Substitutions in an antibody Fv against a DUF7273 protein

The target was a DUF7273 domain-containing protein from Caudoviricetes.

Target sequence: MSFHGTEHDARHDISNELWTVSELLDAEGNASAARDARDAAVNVAHGVISVNRGIKAICKYENLLEGN

Starting Fv, numbered sequentially along each chain: VH: QVQLVESGGGLVKPGGSLRLSCAASGFTPPPPYMTWIRQAPGQGLEWVSYINSNNGATYYADSVKGRFTISRDNAKNSLFLQMNSLRVEDTAVYYCARRRLFMGFSVWGQGTTVTVSS VL: DIQMTQSPSSLSASVGDRVTITCRASQSSFIVVNWYQQKPGKAPKLLIYANDLLESGVPSRFSGSGSGTDFTLTISSLQPEDFATYYCQQSDLSGPWTFGQGTRLEIK

Co-folded model of the target and the binder:
Amino acid sequence: MSFHGTEHDARHDISNELWTVSELLDAEGNASAARDARDAAVNVAHGVISVNRGIKAICKYENLLEGN
Amino acid sequence: QVQLVESGGGLVKPGGSLRLSCAASGFTPPPPYMTWIRQAPGQGLEWVSYINSNNGATYYADSVKGRFTISRDNAKNSLFLQMNSLRVEDTAVYYCARRRLFMGFSVWGQGTTVTVSS
Amino acid sequence: DIQMTQSPSSLSASVGDRVTITCRASQSSFIVVNWYQQKPGKAPKLLIYANDLLESGVPSRFSGSGSGTDFTLTISSLQPEDFATYYCQQSDLSGPWTFGQGTRLEIK
Repeated sequence: MSFHGTEHDARHDISNELWTVSELLDAEGNASAARDARDAAVNVAHGVISVNRGIKAICKYENLLEGN
Repeated sequence: QVQLVESGGGLVKPGGSLRLSCAASGFTPPPPYMTWIRQAPGQGLEWVSYINSNNGATYYADSVKGRFTISRDNAKNSLFLQMNSLRVEDTAVYYCARRRLFMGFSVWGQGTTVTVSS
Repeated sequence: DIQMTQSPSSLSASVGDRVTITCRASQSSFIVVNWYQQKPGKAPKLLIYANDLLESGVPSRFSGSGSGTDFTLTISSLQPEDFATYYCQQSDLSGPWTFGQGTRLEIK
């Protein structure tokens, strides 16, 4: 399938992943990081931050789940 | 301290089948994007297949599509690669690797060797 | 598939040298590049992910840069343990995730 679709598609996929990570962070009791991840999800979807910054946010919050 | 241990490699004739296993341990939450990567003797790395542990979607390199099947057992934290209709060019060390989105393959197993030879 | 082309295929250098290895993607897209080091008989080791983020435990002499189609791995002062083969690897959300053909870094 297309993994290099439109910018809108990329932003949507990144936003969805940030939202998923936020739910995992909530489940671990890290409500502050969860809230921040949801903010990033909204911001990448609406173009407030770049796609690259959205990708870096995914990396950041997934690292927190690993205890990094 | 995530660990991945591959098994199931061996010597097989062209046209044969093998089933590779990868046991994962030491991780929480459930790992997304478990992946098989192979390396033929003296050659570079080739992505083979991955499965999205969250939704079960599977993806294959064109070179193995229709011949290999990836699957998982979440209860046992295990990944499998069923390899059918094996060819000499499938000869390689097969690695199991864990990927998180965009973070690359941070955890690799030791590899299991598959040799396809008459 | 997106092809990743590494340059050079092999390189000779001395301890203390600054080394750069380049990786070029066949098309511009929303990808990032990861970099790996592999020594003979061992699994690859992740060095850099998401273009320029340093993996935990990797020495700071390794750095990454680039965007679009052109990406670079730099070793600022080569050490004896850095002689290895280096691979770039493109990454996006869904794959396929292709590797460059590798760059062999040798002494001298």

Every structure and binding outcome here came from computation rather than measurement.

When heavy-chain F102H and light-chain F30R, Y49N and N51R were introduced, predicted binding weakened greatly. Heavy-chain F102 had rested on target I55 and I58, light-chain F30 on target E7, A10 and V51, and light-chain Y49 on target C59. The mutant could not be placed reliably on the target, so the loss of aromatic packing was only a plausible cause.

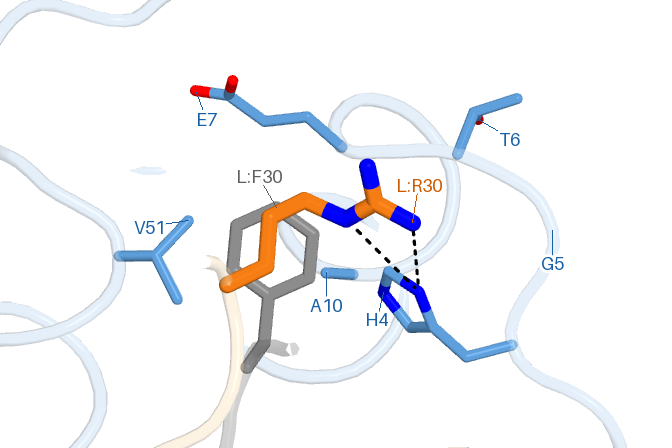
Light-chain F30R is shown with the old side chain in gray, the new one in orange and target residues, including E7, A10 and V51, in blue. Throughout, dashed lines are the polar contacts of just the one model drawn; only those that persist from model to model count as bonds in the text.

The next mutant of the starting design carried heavy-chain Y33F, N54L and L101K with light-chain I31F, and its predicted binding was stronger. Heavy-chain L101 had packed against target E17 and I58, whereas lysine lay along E17 and formed a salt bridge with it. The other new side chains made no lasting contact, which suggested, without proving, that the charge pair helped. This mutant became the current lead.

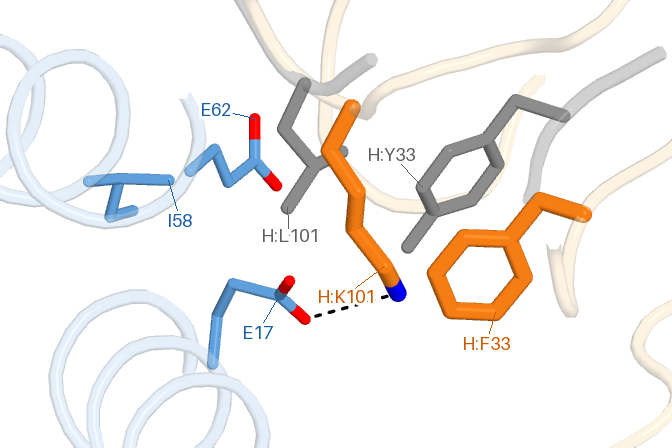
Heavy-chain L101K and Y33F are shown with target E17, I58 and E62.

As for heavy-chain R100K with light-chain L53Y, the Fv was predicted to bind worse. The lysine gave up arginine's hydrogen bond to the backbone of target E62 but gained a hydrogen bond to target N63 and a salt bridge with E66. The tyrosine leaned on target K56, as leucine had. These contacts did not explain the decline.

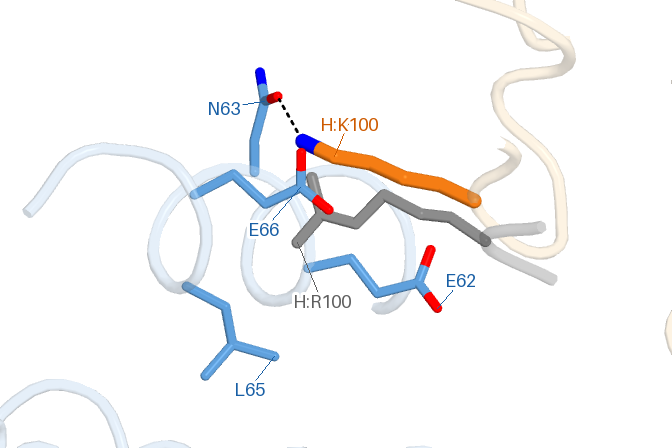
Heavy-chain R100K is shown with target E62, N63 and E66.

The mutant with heavy-chain R98W and F102Y and light-chain Y49H and D92G looked like a step backward in the prediction. Heavy-chain Y102 kept target I58 but lost F3 and I55, and light-chain H49 lacked tyrosine's hydrogen bond to target N63. The Fv also shifted, and heavy-chain K101 parted from target E17, so the damage extended beyond the substituted sites.

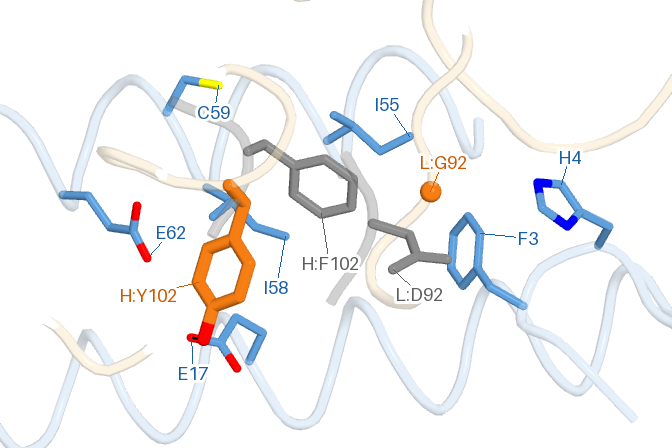
Heavy-chain F102Y and light-chain D92G are shown with target F3, I55 and I58.

When light-chain S29K was introduced alone, predicted binding weakened. Serine had hydrogen-bonded to the backbone of target F3, while lysine merely rested against target H4. A short hydroxyl side chain probably suited this stretch of backbone better than a long, flexible one.

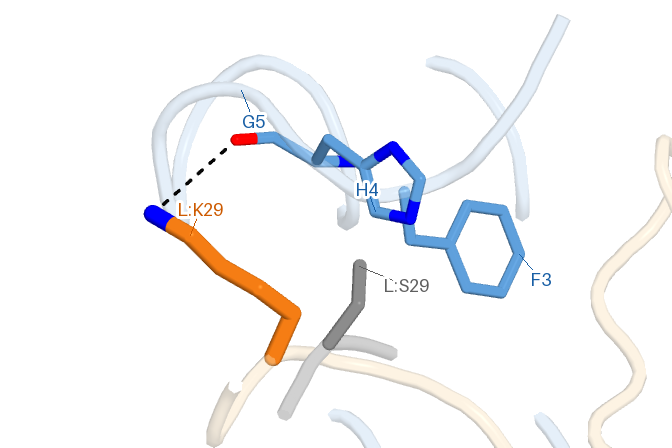
Light-chain S29K is shown with target F3, H4 and G5.

Another mutant combined heavy-chain L54E with light-chain V32T, L93A and G95N, and its computed binding was weaker than that of the current lead. Light-chain L93 had reached target F3, D13 and E17, but alanine held none of them. Light-chain T32 still met target I55, and the other sites made no stable contact, leaving the shortened leucine as the likeliest cause.

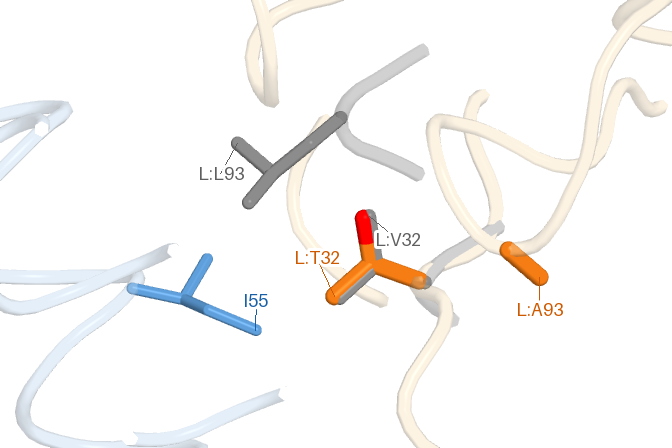
Light-chain L93A and V32T are shown with target I55, with the old binder laid onto the new pose.

As for heavy-chain R98Y and M103N with light-chain S29V and F30N, the Fv ended up with poorer predicted binding. Light-chain N30 kept target A10 but lost F3, E7 and V51, and light-chain V29 could not replace serine's hydrogen bond. Heavy-chain N103 only grazed target C59, where methionine had covered C59 and N63. A new hydrogen bond from heavy-chain Y98 to target E66 apparently did not compensate.

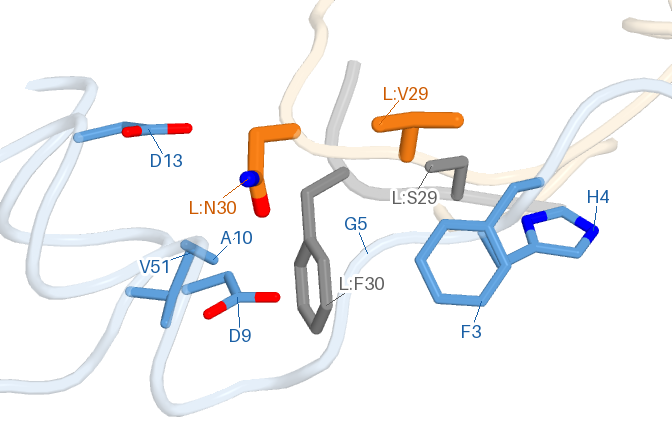
Light-chain F30N and S29V are shown with target F3, A10 and V51.

The heavy-chain R100G mutant looked about even with the current lead in predicted binding and was not kept. Glycine lost arginine's packing and hydrogen bond at target E62, while heavy-chain L54 gained contact with target L24. Either the arginine had contributed little or the new packing offset its removal.

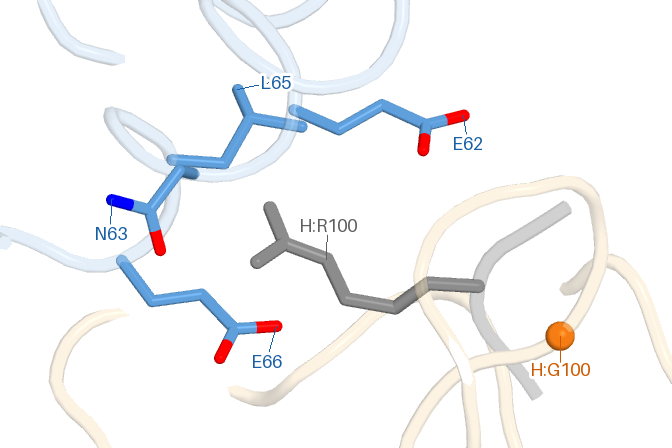
Heavy-chain R100G is shown with target E62, N63 and E66.

When heavy-chain F102Y and light-chain Q27K, F30K and G95R were introduced, predicted binding fell sharply. Light-chain K30 retained only A10 of the target patch that phenylalanine had covered. Heavy-chain Y102 lost target F3, and light-chain L93 slipped off target E17. Lysine, like asparagine, seemed a poor replacement for a broad ring, although its effect was not isolated.

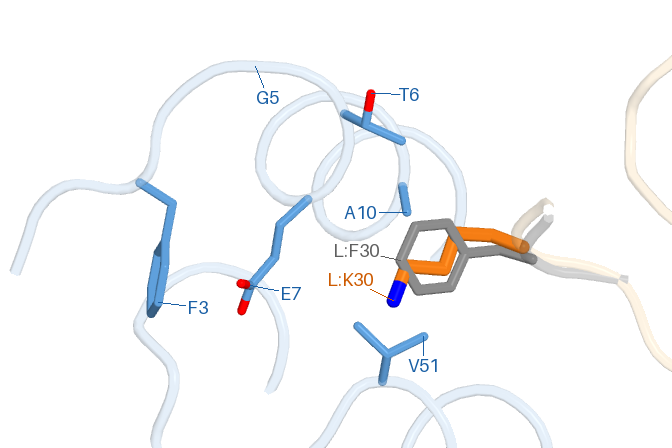
Light-chain F30K is shown with target F3, E7, A10 and V51.

The next mutant carried heavy-chain L54F and R100V with light-chain Y49D and L93P, and its predicted binding was far weaker than that of the current lead. No dependable model of the complex emerged. The substitutions removed the tyrosine that had met target C59 and N63 and the leucine that had met target F3, D13 and E17. Proline may also have distorted its loop.

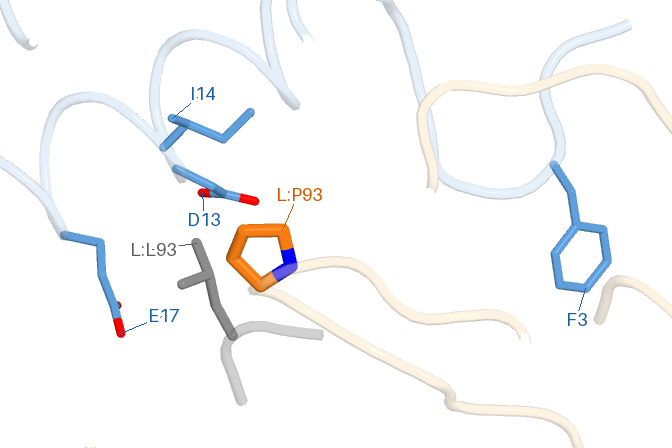
Light-chain L93P is shown with target F3, D13 and E17.

As for light-chain L53D, the Fv was predicted to bind better. Leucine had simply packed against target K56. Aspartate kept that contact and added a salt bridge, and a backbone hydrogen bond formed between light-chain A50 and the same lysine. Because the substitution stood alone, the gain belonged to it, probably through charge pairing. The mutant became the current lead.

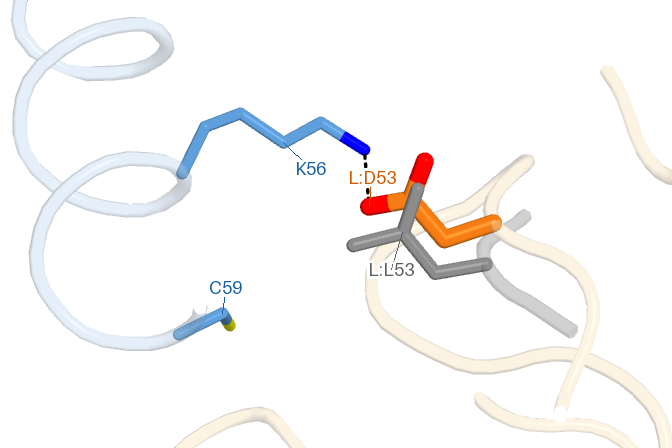
Light-chain L53D is shown with target K56 and C59.

The mutant with heavy-chain P32R, L54Y and R100I and light-chain F30Y looked like an improvement in the prediction. Where proline had made no stable contact, heavy-chain R32 formed a salt bridge with target E62, packed against L65 and E66, and made a backbone hydrogen bond with E66. Heavy-chain I100 lay across target E62, N63 and E66, and heavy-chain R98 paired with E66. Light-chain Y30 preserved the old ring's contacts. Fuller engagement of the acidic helix probably explained the gain, and all four substitutions were carried forward.

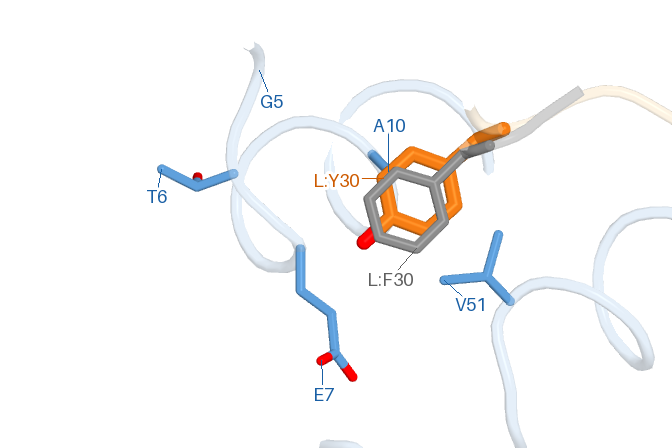
Light-chain F30Y is shown with target E7, A10 and V51.

When heavy-chain P31V, R32N and F102Y and light-chain Y49F were introduced, predicted binding weakened greatly. Heavy-chain N32 lost all of arginine's contacts, and heavy-chain Y102 lost target I14. Light-chain F49 still touched target C59, and heavy-chain V31 reached target E62 and L65, but packing elsewhere on target E66 and C59 thinned. The result was consistent with important roles for the replaced arginine and phenylalanine.

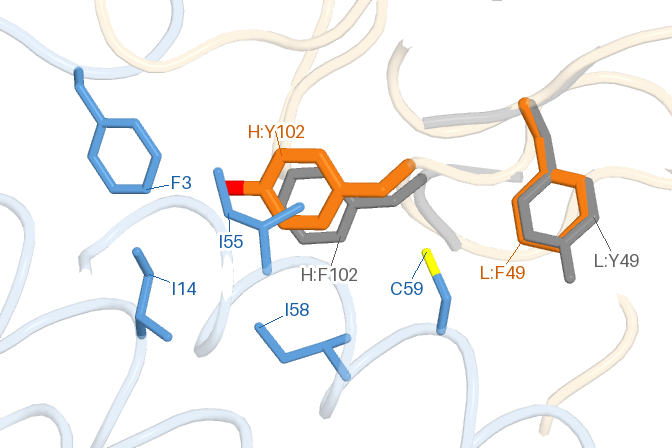
Heavy-chain F102Y and light-chain Y49F are shown with target I14, I55, I58 and C59.

Another mutant joined heavy-chain R99S, K101L and M103K to light-chain N51D, and its predicted binding was on par with that of the current lead. Heavy-chain L101 lost the salt bridge to target E17, but heavy-chain R32 formed one there, perhaps compensating. Heavy-chain K103 traded packing on target C59 and N63 for a hydrogen bond to N63. The current lead was retained.

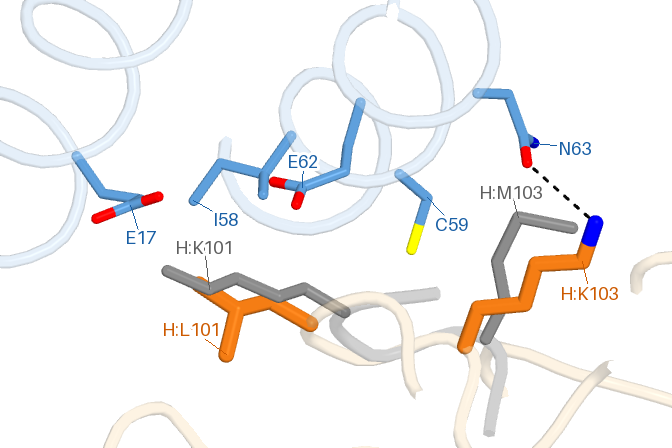
Heavy-chain K101L and M103K are shown with target E17, C59 and N63.

As for heavy-chain M103K with S106T, the Fv ended up with better predicted binding, and both were kept. This time lysine packed against target C59, as methionine had, while also hydrogen-bonding to target N63. The threonine made no stable contact, so lysine's long chain and polar tip were the likelier source of the gain.

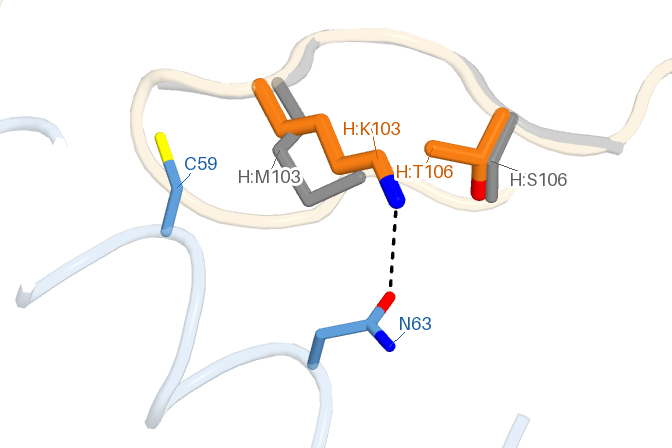
Heavy-chain M103K and S106T are shown with target C59 and N63.

This mutant was the best overall and was predicted to bind far better than the starting Fv. It carried heavy-chain P32R, Y33F, N54Y, R100I, L101K, M103K and S106T, with light-chain F30Y, I31F and L53D.

Final sequence: VH: QVQLVESGGGLVKPGGSLRLSCAASGFTPPPRFMTWIRQAPGQGLEWVSYINSYNGATYYADSVKGRFTISRDNAKNSLFLQMNSLRVEDTAVYYCARRIKFKGFTVWGQGTTVTVSS VL: DIQMTQSPSSLSASVGDRVTITCRASQSSYFVVNWYQQKPGKAPKLLIYANDDLESGVPSRFSGSGSGTDFTLTISSLQPEDFATYYCQQSDLSGPWTFGQGTRLEIK

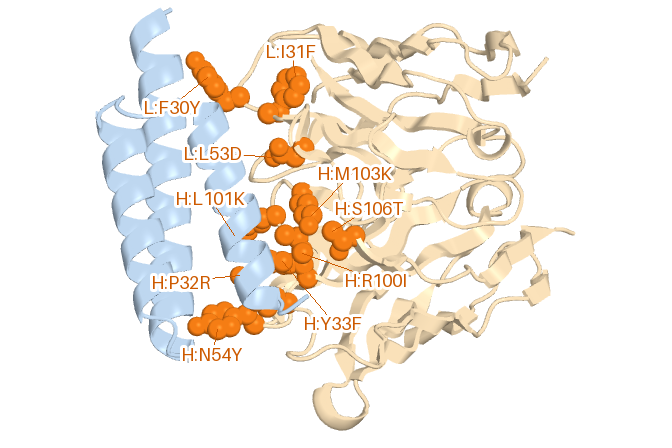
The final complex is shown with the target in pale blue, the binder in pale orange and the side chains that differ from the start as orange spheres.

The predictions favored nonpolar packing combined with matched charges. The packing came from heavy-chain F102 against target I14, I55 and I58, light-chain V32 against target I55, and an aromatic ring at light-chain position 30 over target E7, A10 and V51. Light-chain Y49 and L93 and heavy-chain I100 extended it. Among polar partners, the predictions favored heavy-chain R32 and R98 at the target's E62 and E66 patch, heavy-chain K101 at target E17, heavy-chain K103 at target N63, and light-chain D52 and D53 at target K56.

They disfavored lysine in place of light-chain S29. Every mutant that replaced heavy-chain F102, even with tyrosine, also fared worse, as did those that replaced light-chain Y49 or L93 or removed the ring at light-chain position 30. Those substitutions always came in groups, so their individual costs remained inferences.